Engineer: The target is a DUF4864 domain-containing protein from Burkholderiales: MTALQQTLCRPGYSVGRLWRILALSLLAWAALLGPNAQAEVSAADRQSVQAVVQAQLDAFAADDAQGAFAFAAPNIRDMFGTADNFMAMVRQAYPVVYRPAALVFLAPQALETGLLQAVQMRDSSGKSWLAVYTLQRQPEANWLISSCVLVVVRSVGA

The starting design is an 83-residue minibinder: SREELKKLAKERRELFREILDLIAEVVEKLGLPKEIYDYFKEKFEELDKKDVDDDETIEEVKEDIKIFKKSKKLLEEAKEAHN

In silico complex, binder last:
């Protein structure tokens, strides 16, 4: 079973969720090709969102389940219940996010209710992935991660 | 209403069909792997067979449409920049 199939075809995904994943995947891919759209997203928001994603990745690297879970938005927290359940899922289903060998943040894209932050990642075998994060600003003005979808980067001579 | 939701879901499908044609043009013009087009076409065909789910709201479908329109604009710009 391919990594893409594991990411997109899990049991229980609704039709609406699948359309959203397709839309976000397309936007992330289109942003790789297009001119820089950073003028839509303030430098402050870009820096804040990148810091949140990086902090979660640092927490994974430290095996700090509570620290990593702290950056998850309420929908993710409700889905997994505990930091340990969340960490176990990341280790099993998202190993490149758990232990990336290299990563590059791409230009964020504005959404109506948040931001899309794509991160190009390389795993330990040299395979390339695009991690597509969505983040939502909370009432306290901080950003939390509301989703992450992996897309395999195939046959692109990167 | 349910009727409005179905109308927007139809708009979403038709917009993505338009975008598939644009993806084909972009991958050809920029010399990108055809597998990119094949991926999006395959996922569209899977979704095109399905009616709108009970869980979908008008606001969610409108947001998908906005994301697709933004993506279309970026792809058009990438195609034009290559000219």
């Amino acid at each position: 079973m391919t990594a893409l199939q594991q990411t997109l075809c899990r049991p229980g995904y609704s039709v609406g969720r699948l359309w959203r994943i397709l839309a976000l995947s397309l936007l992330a891919w289109a942003a790789l090709l297009g001119p820089n759209a950073q003028a839509e997203v303030s430098a402050a928001d870009r820096q804040s969102v990148q810091a949140v994603v990086q902090a979660q990745l640092d927490a994974f690297a430290a095996d700090d389940a509570q620290g990593a879970f702290a950056f998850a938005a309420p929908n993710i927290r409700d889905m997994f219940g505990t930091a340990d359940n969340f960490m176990a899922m990341v280790r099993q289903a998202y190993p490149v996010v758990y232990r990336p060998a290299a990563l590059v943040f791409l230009a964020p894209q504005a959404l109506e209710t948040g931001l899309l932050q794509a991160v190009q990642m390389r795993d330990s075998s040299g395979k390339s992935w695009l991690a597509v994060y969505t983040l939502q600003r909370q009432p306290e003005a901080n950003w939390l991660i509301s989703s992450c979808v992996l897309v395999v980067v195939r046959s692109v001579g990167a | 209403s349910r009727e409005e939701l179905k109308k927007l879901a139809k708009e979403r499908r038709e917009l993505f069909r338009e975008i598939l044609d644009l993806i084909a043009e972009v991958v050809e013009k920029l010399g990108l792997p055809k597998e990119i087009y094949d991926y999006f076409k395959e996922k569209f065909e899977e979704l095109d067979k399905k009616d709108v789910d009970d869980d979908e709201t008008i606001e969610e479908v409108k947001e998908d449409i906005k994301i697709f329109k933004k993506s279309k604009k970026l792809l058009e710009e990438a195609k034009e920049a290559h000219n």

How does it sit?

Analyst: Its three helices gather around a largely hydrophobic target helix running from Val15 to Leu33. The binder's Phe16, Ile23, Phe40 and Phe68 lie along the stretch bearing the target's Trp19, Leu22, Leu26 and Trp29. Its third helix also forms salt bridges with the target's Arg20, Glu40 and Glu112. All structures and binding effects here come from computation, not measurement.

Engineer: The first round substitutes Asp51Met/Asp64Ser in the binder. Asp51 only grazes the target's Val15, while Asp64 pairs with its Arg20. Tighter or looser predicted binding?

Analyst: Neither, really, so the starting design remains the incumbent. Met51 finds no lasting partner, and Ser64 just brushes the target's Ala23. The binder's Glu63 takes over the salt bridge to Arg20, which may cover the loss.

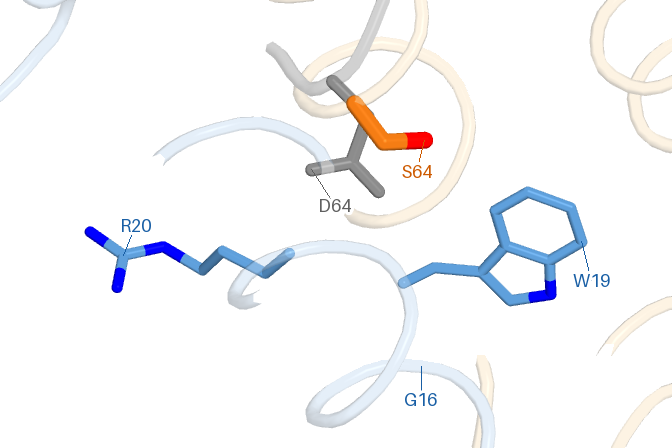
Asp64Ser near the target's Trp19 and Arg20, with the old side chain gray, the new one orange and target residues blue. Dashes in these pictures mark polar contacts in a single prediction; the text follows the consensus of the predictions, so the two can differ.

Engineer: Next is Leu32Arg/Lys66Arg. Loop residue Leu32 rests on the target's Leu33, and Lys66, in helix 3, pairs with its Glu112. What's the predicted effect on binding?

Analyst: Positive, and both are carried forward. The arginines keep their predecessors' contacts, and the binder's Asp64 now also touches the target's Trp19. That hardly explains the gain, and neither substitution can be credited alone.

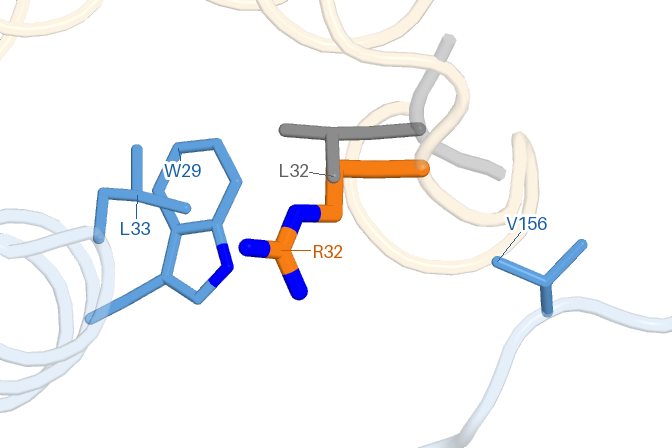
Leu32Arg beside the target's Trp29, Leu33 and Val156.

Engineer: Now Asp64Leu/Phe68Leu/Ser71Tyr, all in helix 3. On the target, Asp64 meets Trp19 and Arg20, and Phe68 covers Trp19, Leu22, Ala23 and Leu26. Ser71 touches Leu26 and hydrogen-bonds to the backbone of Leu27. Would this be a step backward?

Analyst: Yes, predicted binding worsens sharply, and the incumbent stays. No reliable bound arrangement emerges, so there are no new contacts to read. Tyrosine may crowd the serine's space, but a charge and an aromatic ring disappear too.

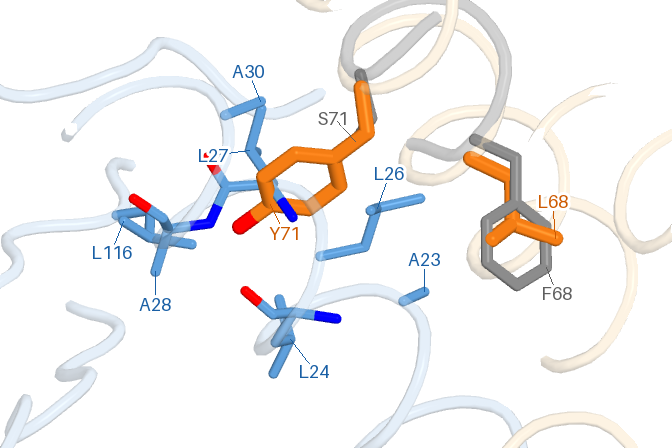
Ser71Tyr and Phe68Leu laid onto the earlier design's pose, near the target's Ala23, Leu26, Leu27 and Ala30.

Engineer: Help me understand how Arg12Leu/Leu30Met/Phe68Met affects recognition. In helix 1, Arg12 lies on the target's Trp19 and Leu30 on its Leu33, while Phe68 has the broad footprint just described.

Analyst: Predicted recognition looks essentially the same, so none is kept. Leu12 still meets Trp19, while Met30 loses its hold. Met68 retains only the target's Trp19 and Ala23, but the binder's Leu47 reaches the target's Leu22, perhaps compensating.

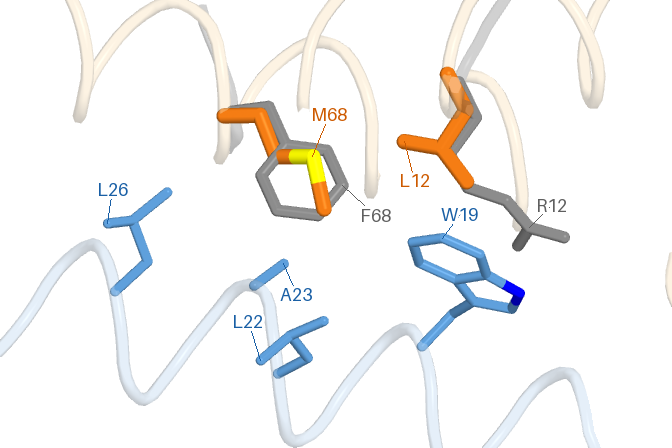
Phe68Met and Arg12Leu around the target's Trp19, Leu22, Ala23 and Leu26.

Engineer: Then Ile23Glu/Asp55Ser/Arg66Lys. Ile23, in helix 1, sits against the target's Leu26 and Trp29, Asp55 skims its Ser14 from a loop, and Arg66 pairs with its Glu112. Tighter or looser?

Analyst: Looser, by prediction, so the incumbent holds. Glu23 keeps Trp29 but loses Leu26, Ser55 stays marginal, and Lys66 retains the salt bridge with less packing. Putting a charge into a hydrophobic patch is a plausible cost, though the reversal at 66 could contribute.

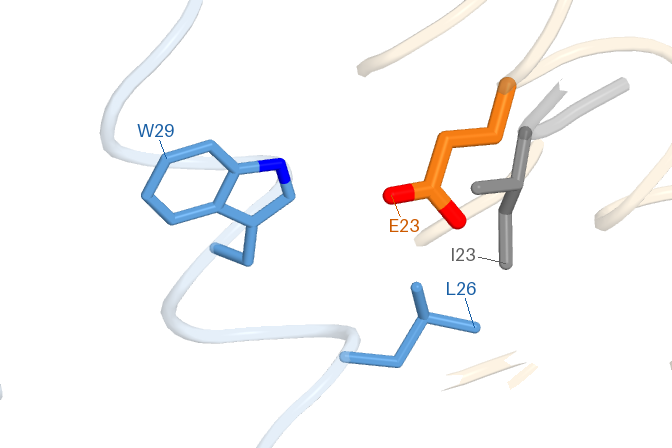
Ile23Glu beside the target's Leu26 and Trp29.

Engineer: Ile36Asp comes alone. That isoleucine, in helix 2, leans on the target's Trp29. The computed effect?

Analyst: Positive, making this the incumbent. Asp36 still lies against Trp29 and adds a hydrogen bond to it, while the binder's Arg32 bonds to the backbone of the target's Arg154. Tryptophan's ring NH is a donor, so a well-placed carboxylate can probably offer something isoleucine cannot.

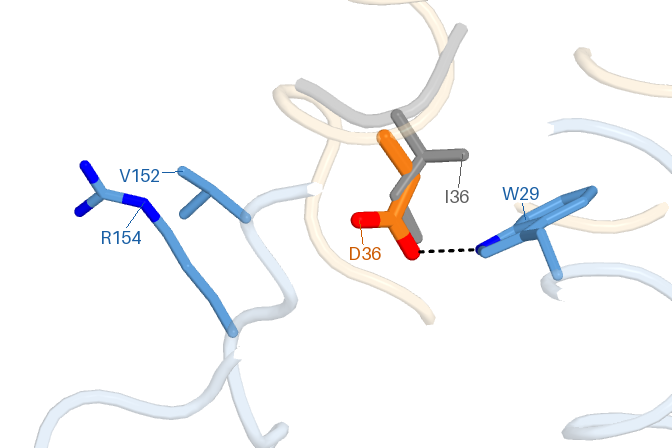
Ile36Asp with the target's Trp29, Val152 and Arg154.

Engineer: What about Phe16Tyr/Phe40Val? Phe16, in helix 1, touches the target's Leu22 and Leu26. Phe40, in helix 2, spans those plus its Ser25 and Trp29. A step backward?

Analyst: Yes, modelled binding worsens, and both are dropped. Tyr16 trades Leu26 for the target's Trp19, Val40 makes no stable contact, and the binder's Asp36 loses its hydrogen bond. Valine is probably too short to replace that ring, though the tyrosine may share the blame.

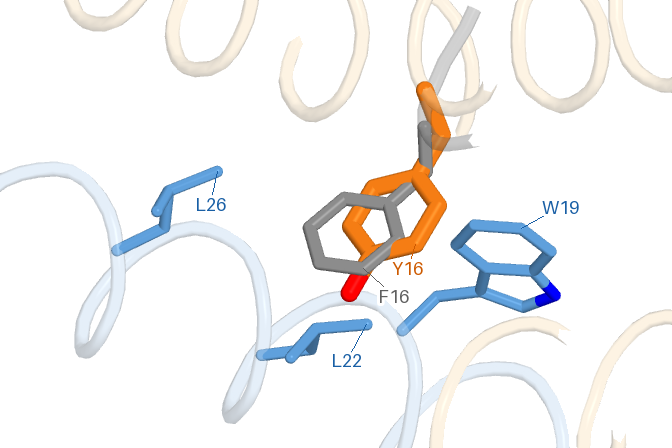
Phe16Tyr near the target's Trp19, Leu22 and Leu26.

Engineer: How does recognition respond to Lys70Gln/Leu74Ile, in helix 3? Lys70 touches the target's Leu27 and Gln109, pairs with its Glu40 and bonds to its Ala110 backbone. Leu74 covers the target's Ala30 and Ala31.

Analyst: It is predicted to be about the same, so the incumbent stays. Gln70 keeps Leu27 and the backbone bond, Ile74 keeps only Ala30, and the binder's Val26 gains the target's Trp29. The lost salt bridge seems dispensable here, perhaps because exposed charges are already well solvated.

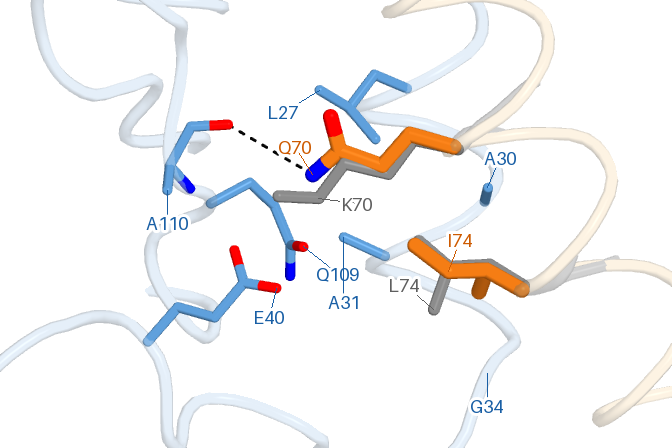
Leu74Ile and Lys70Gln near the target's Leu27, Ala30, Glu40 and Ala110.

Engineer: Gly31Asn changes a loop residue that scarcely reaches the target's Val156. Tighter or looser?

Analyst: Neither, in the prediction, and it isn't adopted. Asn31 has no consistent partner, so this position probably contributes little to the interface.

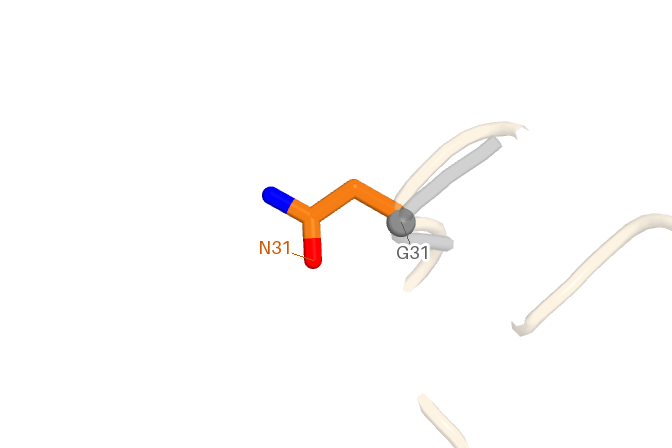
Gly31Asn, with no target residue close enough to be drawn.

Engineer: Next, Ile19Val/Ile58Pro/Leu74Met. Ile19, in helix 1, touches the target's Leu26, Ile58 in helix 3 has no regular partner, and Leu74 covers the target's Ala30 and Ala31. A verdict on the predicted effect?

Analyst: Positive, and all three join the incumbent. Val19 keeps Leu26, and Pro58 stays off the interface. Met74 extends to the target's Leu27 and Gln109 while holding both alanines. Its long, flexible side chain is a plausible source of the gain, but this round doesn't isolate it.

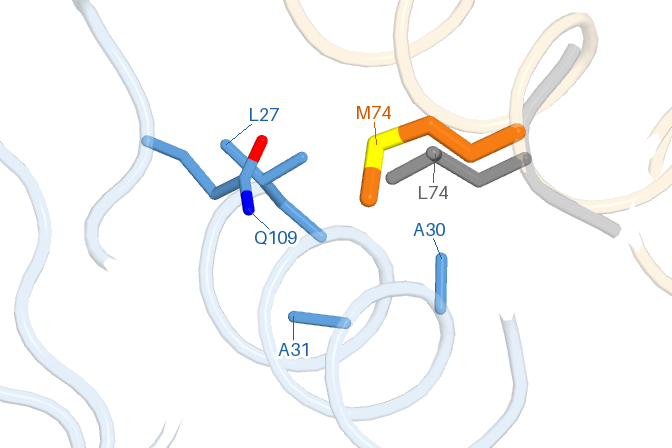
Leu74Met among the target's Leu27, Ala30, Ala31 and Gln109.

Engineer: Take Arg12Leu/Phe16Met/Ile67Leu. On the target, Arg12 meets Trp19 and Phe16 meets Leu22 and Leu26, while Ile67, in helix 3, fits against Ala23, Leu27 and Leu111. Would that set the binder back?

Analyst: Yes, binding is expected to weaken, so they are discarded. Leu12 keeps Trp19, but Met16 only grazes Leu22 and Leu67 holds just Ala23. Since Arg12Leu appeared in an earlier neutral round, the thinner packing at 16 and 67 is the likelier cause.

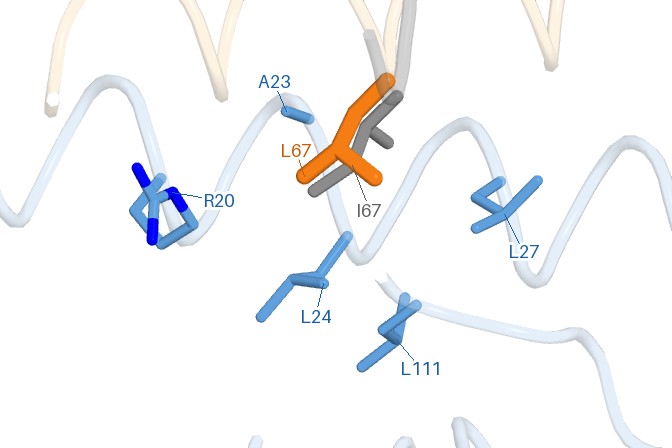
Ile67Leu near the target's Ala23, Leu27 and Leu111.

Engineer: What does Ser71Leu alone do to recognition? The serine touches the target's Leu26 and bonds to its Leu27 backbone.

Analyst: Predicted recognition suffers badly, and serine stays. Leu71 still touches Leu26 but cannot make the hydrogen bond, and the binder's Val19, Val26 and Pro33 lose their target contacts. A small hydroxyl appears to anchor the helices closely, where leucine removes the anchor and adds bulk.

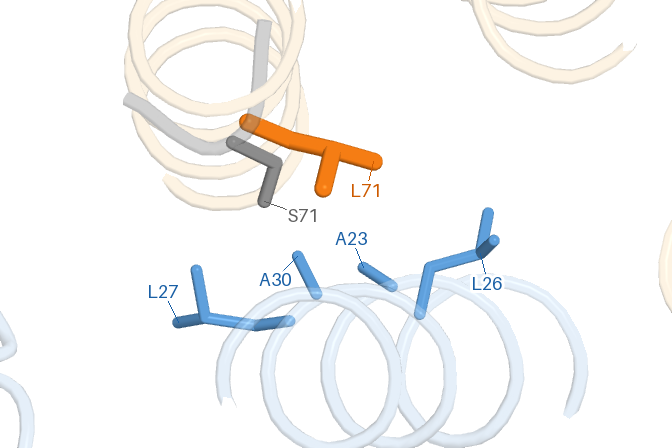
Ser71Leu beside the target's Ala23, Leu26, Leu27 and Ala30.

Engineer: Now Val26Leu/Asp64Gln/Ser71Val. Val26, in helix 1, rests on the target's Trp29, Asp64 engages its Trp19 and Arg20, and Ser71 has that backbone bond. Tighter or looser?

Analyst: Modelled binding is looser, so the incumbent stands. Leu26 in the binder loses Trp29, and Gln64 keeps only Trp19. Val71 touches the target's Leu26 and Leu27 without the hydrogen bond. That fits a need for the hydroxyl, although the binder also loses other contacts with Arg20.

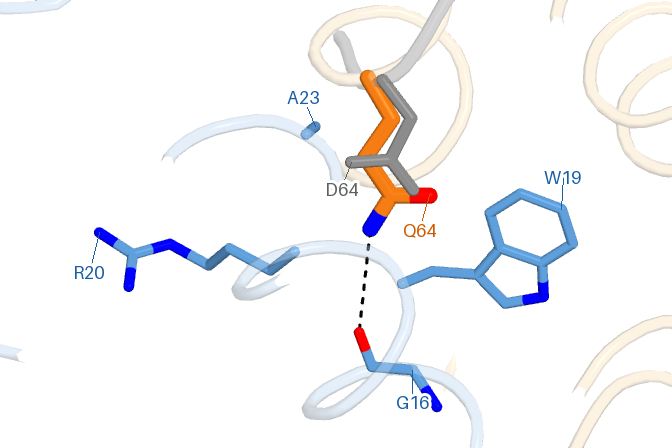
Asp64Gln near the target's Trp19, Arg20 and Ala23.

Engineer: Then Arg12Ala/Glu35Ser/Ile67Leu. Arg12 lies on the target's Trp19, Glu35 in helix 2 pairs with its Arg154, and Ile67 meets its Ala23, Leu27 and Leu111. The predicted effect?

Analyst: Negative, and none is retained. Ala12 loses contact, Ser35 hardly reaches Arg154, and Leu67 again keeps only Ala23. Isoleucine's branching seems to suit that site better, though leucine has only appeared alongside other substitutions.

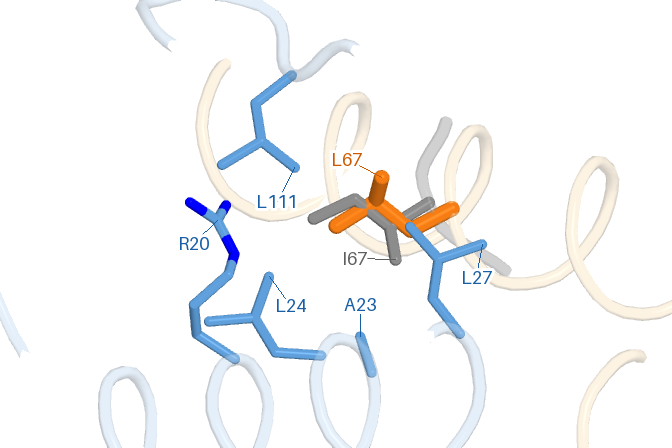
Ile67Leu with the target's Arg20, Ala23, Leu27 and Leu111.

Engineer: Leu75Ile changes a helix 3 residue lying against the target's Trp29 and Ala30. A step backward?

Analyst: No, the prediction is more like standing still, and leucine remains. Ile75 keeps both partners and adds the target's Leu33, while the binder's Val26 slips off Trp29. Either hydrophobic shape seems to serve.

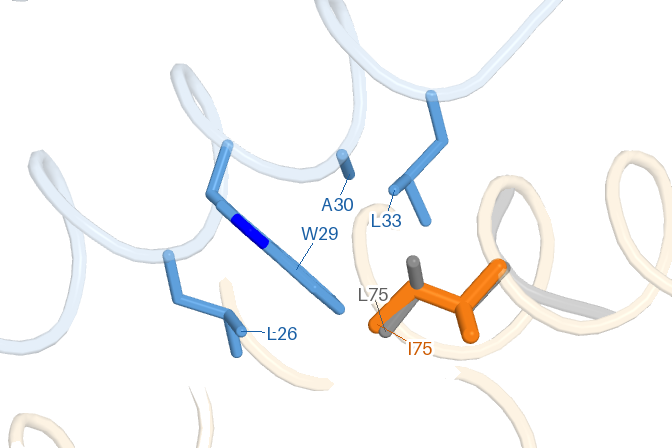
Leu75Ile beside the target's Trp29, Ala30 and Leu33.

Engineer: How about recognition after Val26Trp/Lys50Trp/Ser71Ala? Val26 touches the target's Trp29, loop residue Lys50 touches its Val15, and Ser71 bonds to its Leu27 backbone.

Analyst: It is predicted to suffer greatly, leaving the incumbent in place. The binder's Trp26 finds no firm contact, and Trp50 keeps Val15. Ala71 touches the target's Leu26 and Leu27 but cannot form the bond. Small size alone may be insufficient at 71, though the bulky tryptophans cloud that inference.

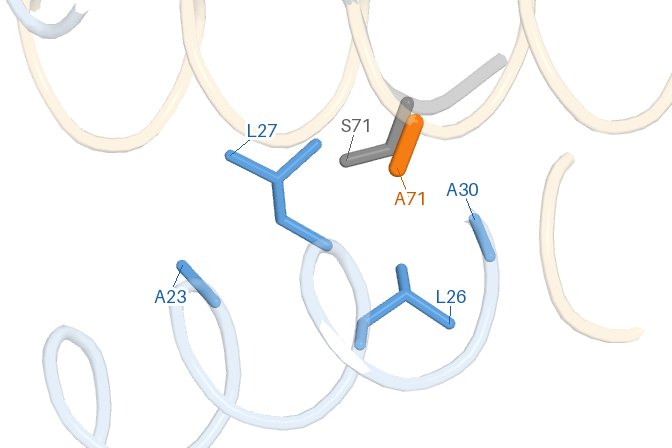
Ser71Ala near the target's Ala23, Leu26, Leu27 and Ala30.

Engineer: Asp53Glu lengthens a loop residue that touches the target's Val15 and hydrogen-bonds to its backbone. Tighter or looser?

Analyst: Neither, as computed, so aspartate stays. Glu53 makes the same contacts, suggesting the loop accommodates the extra length.

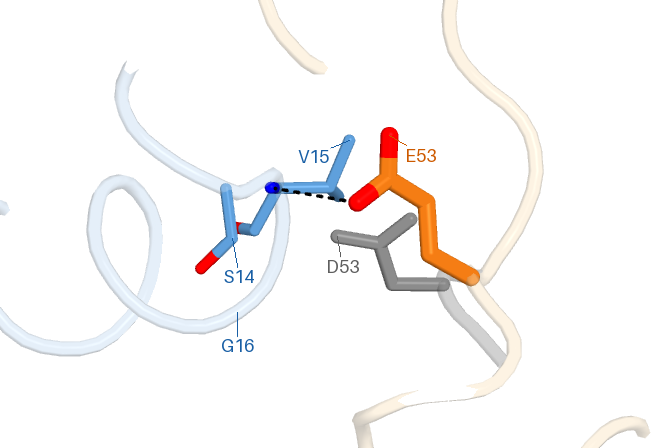
Asp53Glu beside the target's Ser14, Val15 and Gly16.

Engineer: Which design is best overall?

Analyst: The one carrying Ile19Val/Leu32Arg/Ile36Asp/Ile58Pro/Lys66Arg/Leu74Met. It is predicted to bind far better than the start, with a confidently modelled interface. Its sequence is: SREELKKLAKERRELFREVLDLIAEVVEKLGRPKEDYDYFKEKFEELDKKDVDDDETPEEVKEDIRIFKKSKKMLEEAKEAHN

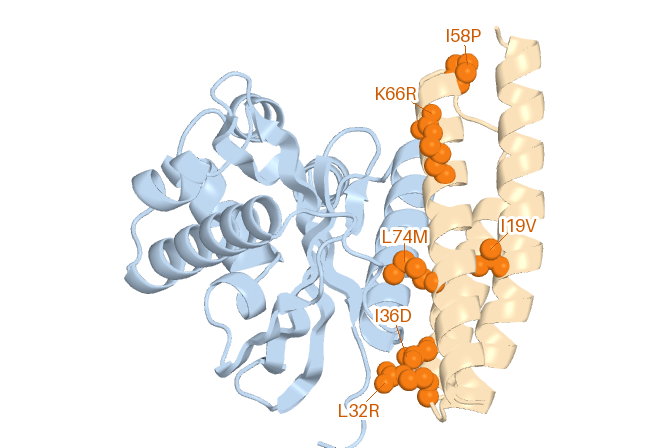
The whole final complex, with the target pale blue, the binder pale orange and side chains that differ from the start as orange spheres.

Engineer: So what does this target want from a binder?

Analyst: The predictions favor close hydrophobic packing around its helix from Trp19 to Leu33. On the binder, that means phenylalanines at 16 and 40, isoleucines at 23 and 67, and a large hydrophobic residue at 68. Methionine at 74 and arginines at 32 and 66 belong to favored combinations. All these preferences come from grouped substitutions, so they are tentative.

The clearest evidence concerns polar residues amid that packing: the binder's Ser71, bonding to the target's Leu27 backbone, and its Asp36, bonding to the target's Trp29. Binder positions 31, 53 and 75 tolerate the replacements tried, and the salt bridges from 64 and 70 look negotiable. Above all, the predictions favor keeping serine at 71. They also suggest avoiding a charge at 23, a small side chain at 40, leucine at 67 and extra bulk at 26.